# A nanobody against the Neorickettsia ribonuclease P protein

The starting design is a 120-residue nanobody (VHH) that sits across a helix and neighbouring strands of its target, the protein component of Neorickettsia ribonuclease P. The target sequence may represent just one domain.

Target: MRLRGVKILSGRTFRYYQCNSFGCRSGSILLLISRGTTVEPVVGFIVTKKVGSAVKRNKVRRKLRGLLPFLVSMKKLLNRAYIFIPSPASVFSDFSAMREDVLSCLERAGRSH

Starting nanobody: DVQLVESGGGLVQPGGSLRLSCAASGDVASIYNTGWYRQAPGKQRELVATISFLGATLYADSVKGRFTISRDNAKNTVYLQMNSLRPEDTAVYYCNAGAAYEGEPEKEYWGQGTLVTVSS

This is the structural model for those sequences.
């Protein structure tokens, strides 16, 4: 399955990359990035019940998914798996703040890995 | 920083069981995964099992069905239940944790290891 042209993590590969990735934290975002390369960029989203009601979780999911076209156009996604894990505070993040947090994680990961 | 302390190693006969514990202290809220690695004499350190902060688990093929990783969040402790032990499970077992801090590169922490010997 693809979202905005980006392959989406599913099933066993989703569990694998939760356990076999390094993490980067900025603001309300934890980003897990696979240690190994993939054939193409692959993304996943985990919005837990701690974020809030179903309505609040869906709003956060829509903001995160809305970042994908920007990340693709700016060539920020490498051939790796990326798992976006928003904290409860993300309910109060607007799109621009969330974008800056994700970009900060991606930039730091590039310097370290 | 995070400190990891392993316990529960020892000598056990083939077919026996042991439970390893890895108690974490310090910046435990920064941990995004915890796992067990093992190293037998003359061999490379290998992954045994991992558990993410969200409860996802991953096992090496050689231990699937025999070993179970679990977490007690109230105690900040990760367990490895090892059943049906075999001589080839003999190794020093190390606890490992990955942590992510605001504005810094990720860090990896290791315990000092606990010896498991499976022998008649």
């Amino acid at each position: 399955m693809r979202l905005r042209g980006v392959k989406i993590l599913s099933g066993r590969t989703f569990r694998y990359y939760q356990c076999n990735s390094f993490g980067c934290r900025s603001g309300s975002i934890l980003l897990l990035i696979s240690r190994g390369t993939t054939v193409e960029p692959v993304v996943g989203f985990i919005v837990t019940k701690k974020v809030g009601s179903a309505v609040k979780r869906n709003k956060v999911r829509r903001k995160l998914r809305g970042l994908l076209p920007f990340l693709v156009s700016m060539k920020k996604l490498l051939n790796r798996a990326y798992i976006f894990i928003p904290s409860p505070a993300s309910v109060f993040s607007d799109f621009s703040a969330m974008r800056e947090d994700v970009l900060s994680c991606l930039e730091r990961a590039g310097r370290s890995h | 920083d995070v400190q990891l302390v392993e316990s529960g190693g020892g000598l056990v006969q083939p077919g026996g069981s042991l439970r390893l514990s890895c108690a974490a202290s310090g910046d435990v809220a920064s941990i995004y995964n915890t796992g067990w690695y093992r190293q037998a004499p003359g061999k490379q350190r290998e992954l045994v099992a991992t558990i993410s902060f969200l409860g996802a688990t991953l096992y090496a093929d050689s231990v699937k069905g025999r070993f179970t990783i679990s977490r007690d969040n109230a105690k900040n402790t990760v367990y490895l239940q090892m059943n049906s032990l075999r001589p080839e499970d003999t190794a020093v077992y190390y606890c490992n944790a990955g942590a992510a801090y605001e504005g810094e590169p990720e860090k990896e922490y290791w315990g000092q290891g606990t010896l498991v010997t499976v022998s008649s």

Numbering runs sequentially along each chain and follows no antibody scheme. In CDR1, Y32 rests against target F22, G23 and L32. CDR2 covers the target helix around Q18 and C19, while its F53 and L54 reach hydrophobic strand residues. CDR3 follows the target strand from F22 to the loop at G27.

All structures and changes in binding described here are computed, not measured. Each variant is built on and compared with the baseline, the best design up to that point.

## The hydrophobic patch and the helix-to-strand surface

F53L is predicted to render the binder less potent at binding the target. F53 in CDR2 lies against target L30 and I85, whereas leucine only grazes L30. The smaller side chain probably cannot span this hydrophobic patch, and F53 stays.

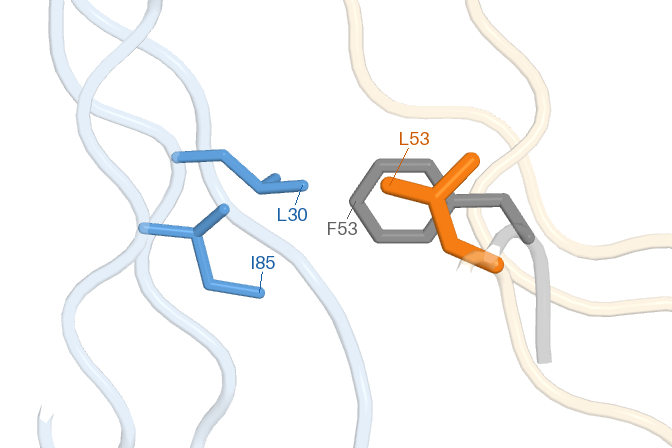
F53L beside target L30 and I85, with the old side chain gray, the new one orange and target residues blue. Throughout, dashed lines are the polar contacts of just the one model drawn; the text goes by what most predictions agree on, which may be fewer bonds.

The predicted effect of T50F with G103F is a severe impairment. T50 in CDR2 sits against target C19, and G103 in CDR3 lightly touches target R25 and R108. The variant cannot be placed reliably on the target. Either new ring might crowd the interface, and neither is kept.

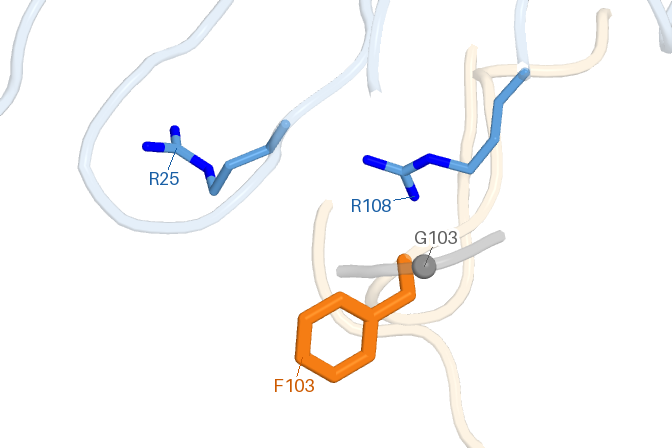
G103F with target R25 and R108.

Introducing Y32F and G103E is expected to lower binding. F32 keeps the ring contacts but loses the hydrogen bond to the target G23 backbone, to which binder E106 now bonds. E103 only brushes target R108, forming no salt bridge. The pair is dropped without showing which substitution is responsible.

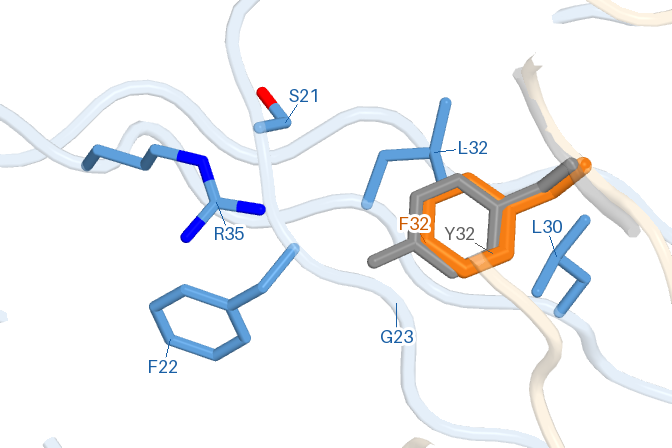
Y32F among target F22, G23, L32 and their neighbours.

Relative to the baseline, L58Y with E102Y seems in the prediction to strongly disfavor complex formation. Y58 in CDR2 meets target Y16 and C19 as leucine does. Y102 in CDR3 spreads over target R25, S26 and G27 but loses glutamate's hydrogen bond to the G27 backbone. Broader contact may be a poor trade for that bond, though Y58 could also contribute. Both are discarded.

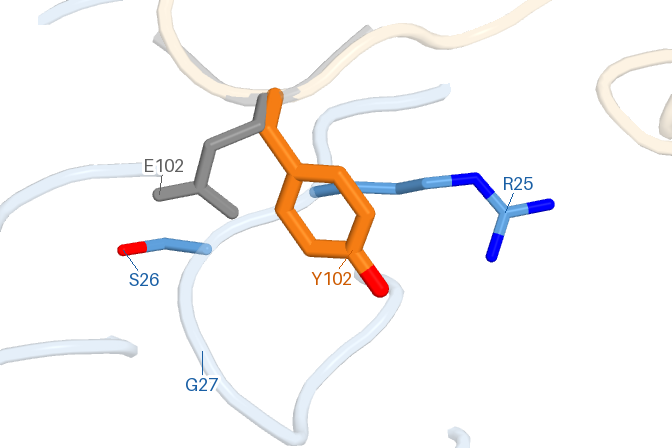
E102Y with target R25, S26 and G27.

Against the baseline, N33L with G98L is computed to bind better. In CDR1, leucine replaces asparagine's glancing contacts with a firmer seat on target C19, a suitably nonpolar partner. L98 in CDR3 just reaches target S21 and R35. Elsewhere, binder Y32 gains a hydrogen bond to the target S21 backbone, and binder E106 bonds to the G23 backbone and forms a salt bridge with R35. The benefit may therefore be partly indirect. The pair joins the baseline.

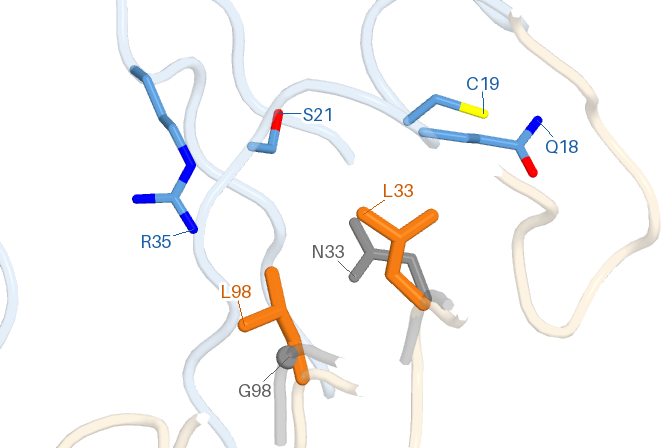
N33L and G98L with target Q18, C19, S21 and R35.

## CDR3 along the strand and CDR2 on the helix

E102Y with G103K makes the modelled interaction weaker. Tyrosine again gives up the bond to target G27, this time contacting only S26. K103 brings a positive charge to the fringes of target R25 and R108. Either could be costly, and the baseline stands.

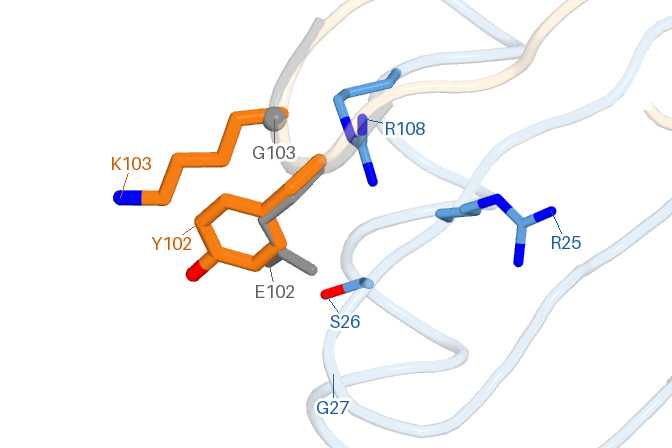
E102Y and G103K with target R25, S26, G27 and R108.

A56S with G103Q renders the binder less potent in the prediction. S56 in CDR2 retains alanine's contacts with target R15 and Q18 and adds a hydrogen bond to Q18, while Q103 merely skims target R108. The contacts do not explain the loss, and the pair is set aside.

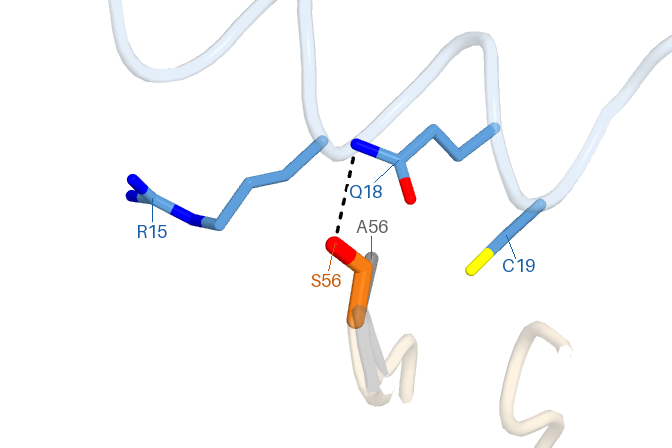
A56S with target R15, Q18 and C19.

For A100G, the forecast is a major impairment. A100 in CDR3 nestles against target G23 and C24, and its backbone hydrogen-bonds to R25. With glycine, no dependable binding arrangement emerges. Removing the methyl group probably both leaves a gap and loosens the loop, so alanine stays.

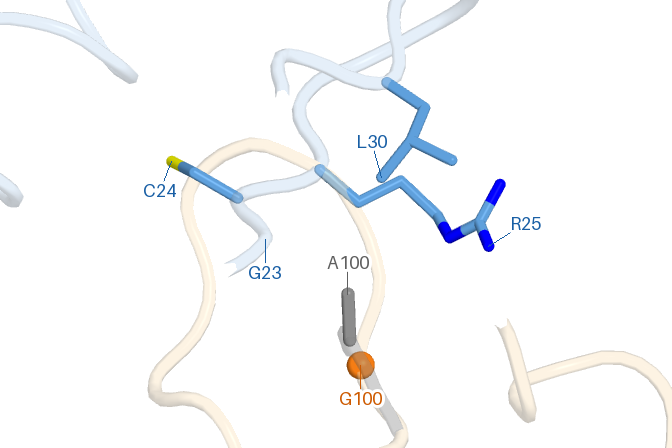
A100G laid onto the earlier design's pose, with target G23, C24, R25 and L30.

Introducing E102D and E108S is predicted to raise binding. The shorter aspartate preserves the contact with target S26 and the bond to the G27 backbone. Binder position 108, also in CDR3, has no lasting contact before or after, and binder Y32 loses its bond to target S21. A less flexible acid might hold G27 more economically, but the contacts do not account for the gain. Both substitutions carry forward.

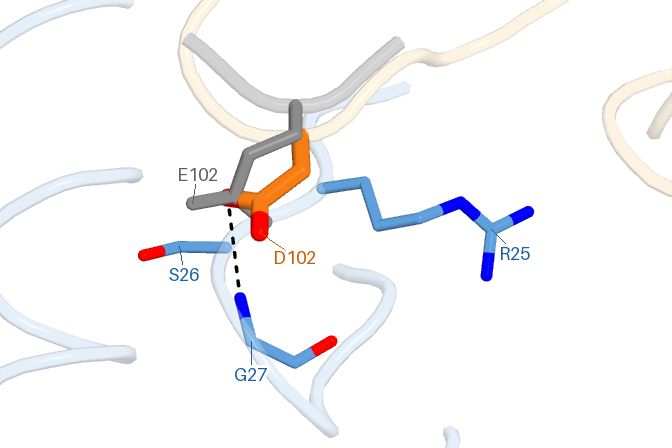
E102D with target R25, S26 and G27.

## CDR1 and CDR3 around the target's arginines and strand

In the model, S30R with D102S seems to leave complex formation essentially unaffected. R30 in CDR1 lies more fully against target R25 than serine does, but puts like charges together. S102 loses the bond to target G27 and makes only faint contacts. Gains and losses may cancel, or both may be small. The baseline is unchanged.

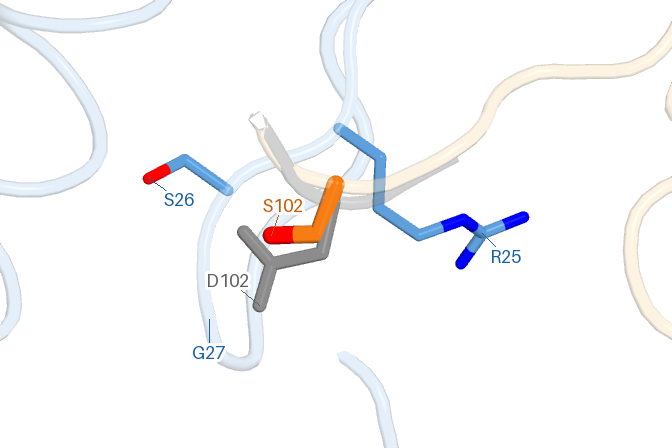
D102S with target R25, S26 and G27.

S30R with Y101R is computed to be about equivalent to the baseline. R30 again presses against the like-charged target R25. In CDR3, Y101 only grazes target R25 and R108, and arginine only R25, which suggests a peripheral position. Neither substitution is adopted.

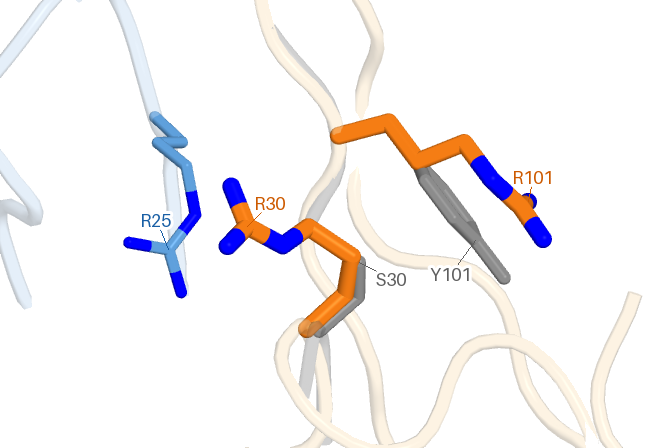
S30R and Y101R with target R25.

L33N with L98R makes the predicted interaction neither stronger nor weaker. The restored asparagine trades nonpolar contact with target C19 for a hydrogen bond to its backbone. R98 places a positive charge near target R35, and binder L54 loses contact with target Q18. The leucines stay, though they appear replaceable.

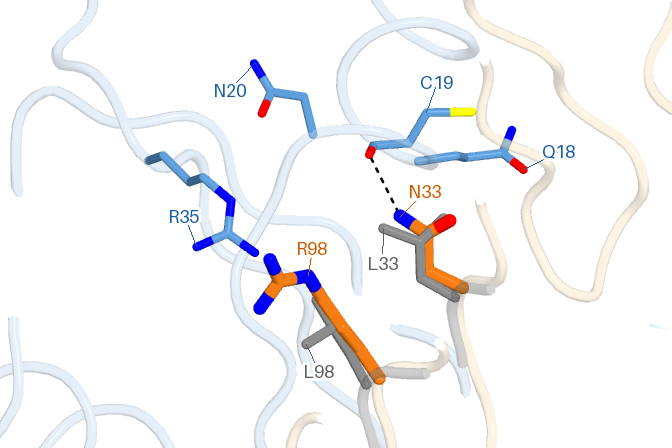
L33N and L98R with target Q18, C19, N20 and R35.

L33A with D102S is expected to leave the binder about as potent as before. A33 no longer reaches target C19, and S102 again lacks the G27 bond. Binder T50 now contacts C19 and Y32 regains its bond to target S21, which may compensate, although L54 leaves target Q18. The variant is not retained.

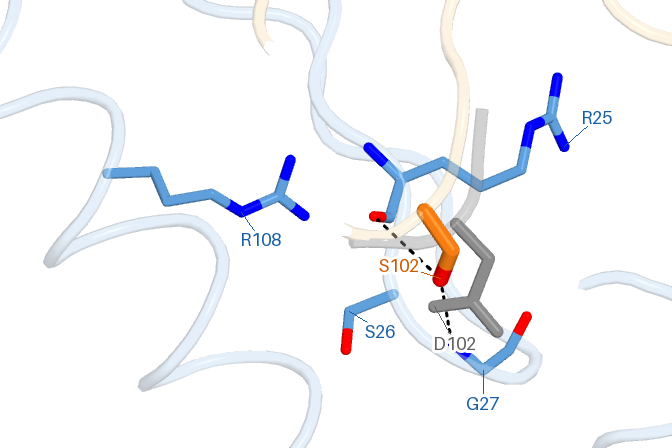
D102S with target R25, S26, G27 and R108.

The prediction for A29S is a probable wash. A29 in CDR1 has only a fleeting contact with target R25, and serine has no consistent partner, so little seems to be at stake. Alanine remains.

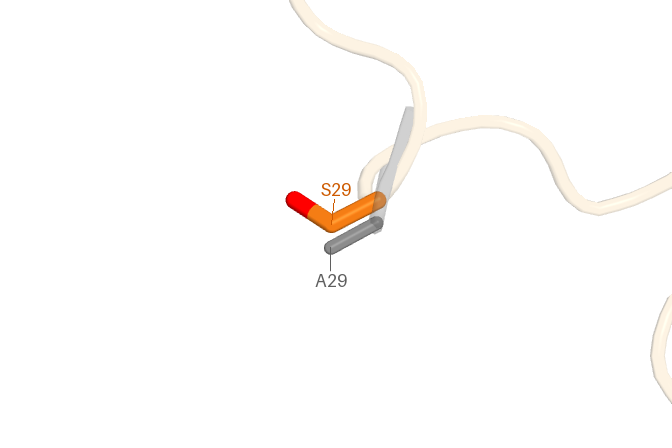
A29S, with no target residue close enough to draw.

Introducing Y32F alone is predicted to raise binding. The ring still sits against target F22, G23 and L32, without the hydroxyl's bond to G23, and binder E106 loses contact with F22. This largely nonpolar site may prefer a ring with no hydroxyl to bury. F32 enters the baseline. The earlier loss with Y32F may thus reflect its partner G103E, although the baseline has changed since.

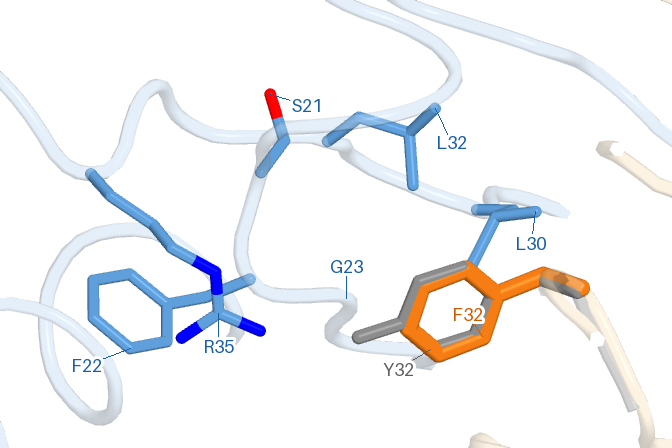
Y32F on the current baseline, among target F22, G23, L32 and their neighbours.

## The helix face and the CDR3 tip

Relative to the baseline, A56G seems to disfavor the modelled complex. Alanine's contacts with target R15 and Q18 give way to a backbone hydrogen bond to Q18. The methyl group probably fills a small space against the helix, and it is kept.

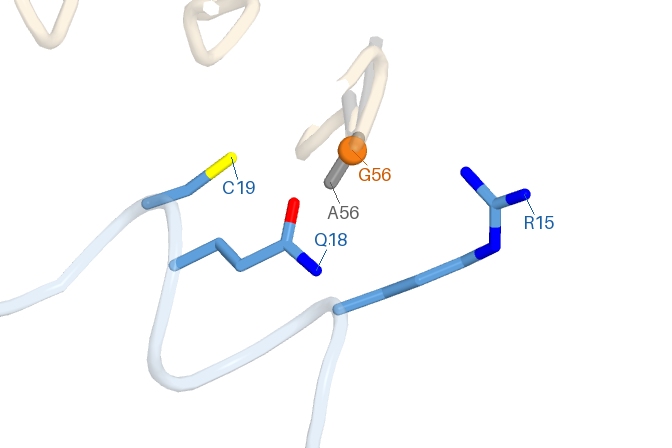
A56G with target R15, Q18 and C19.

A56I with T57L is computed to bind far worse than the baseline. I56 extends to target C19 as well as R15 and Q18, while neighbouring position 57 stays marginal to C19. Binder S52 and L54 both lose hold of target Q18, including S52's hydrogen bond. The added bulk may displace CDR2, and both substitutions are dropped.

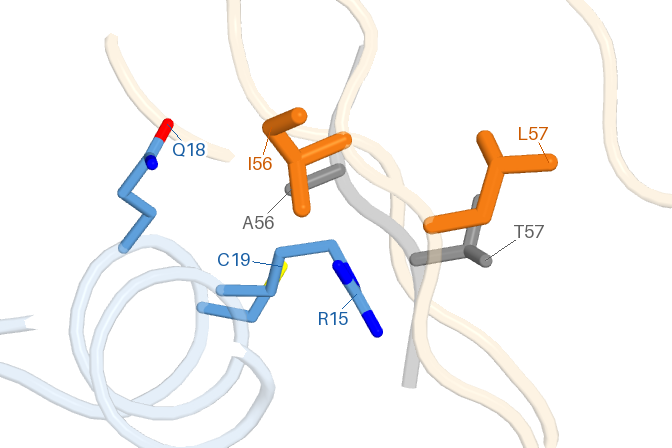
A56I and T57L with target R15, Q18 and C19.

S30Q with G103W makes the predicted interaction weaker. Q30 gains a hydrogen bond to target R25. W103 keeps glycine's backbone-to-backbone bond with R25 and adds contact with target S26 and S104. These contacts do not explain the decline, though the loop may need glycine's conformational freedom. The baseline holds.

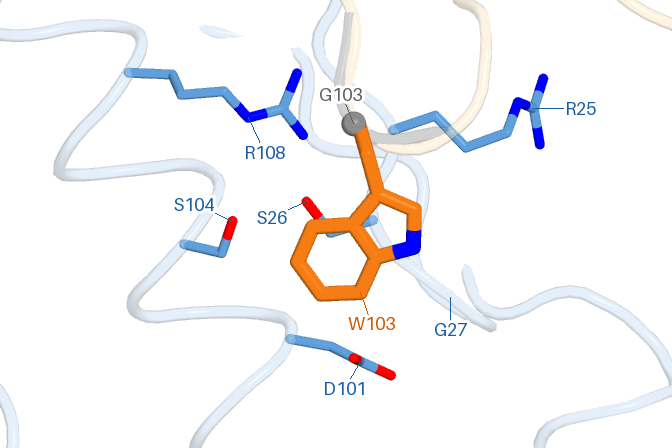
G103W with target R25, S26, G27, D101, S104 and R108.

## The interface as a whole

The best design carries Y32F, N33L, G98L, E102D and E108S. It is predicted to bind far better than the starting design, with a confidently modelled interface.

Final nanobody: DVQLVESGGGLVQPGGSLRLSCAASGDVASIFLTGWYRQAPGKQRELVATISFLGATLYADSVKGRFTISRDNAKNTVYLQMNSLRPEDTAVYYCNALAAYDGEPEKSYWGQGTLVTVSS

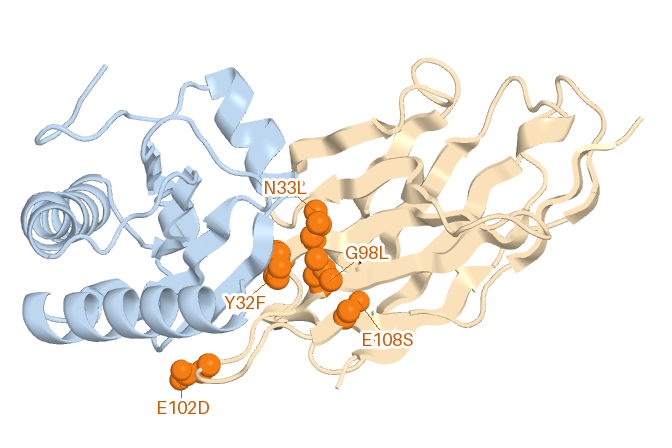
The final complex, with the target pale blue, the binder pale orange and side chains that differ from the start as orange spheres.

The predictions favor phenylalanine at binder position 32, against target F22, G23 and L32, and at 53, across target L30 and I85. On the target helix they favor a compact CDR2, with alanine at 56, S52 hydrogen-bonded to Q18, and L54 and L58 supplying nonpolar contact. L33 covers target C19 but tolerates replacement, at least in the pairs tried.

Along the target strand, the favored CDR3 has A100 and G103 bonding through their backbones to R25. Binder E104 bonds through its backbone to target R108, and E106 engages target G23 and R35. Aspartate at 102 holds target G27, although serine appears tolerated.

The predictions argue against glycine at 56 or 100, leucine at 53, and added bulk around 50 and 56. Every variant with tyrosine at 102 or a replacement for G103 also fares worse, though each carries a second substitution. Extra contacts around target R25 bring no predicted gain in themselves, and preserving the close fit of the loops appears to matter more.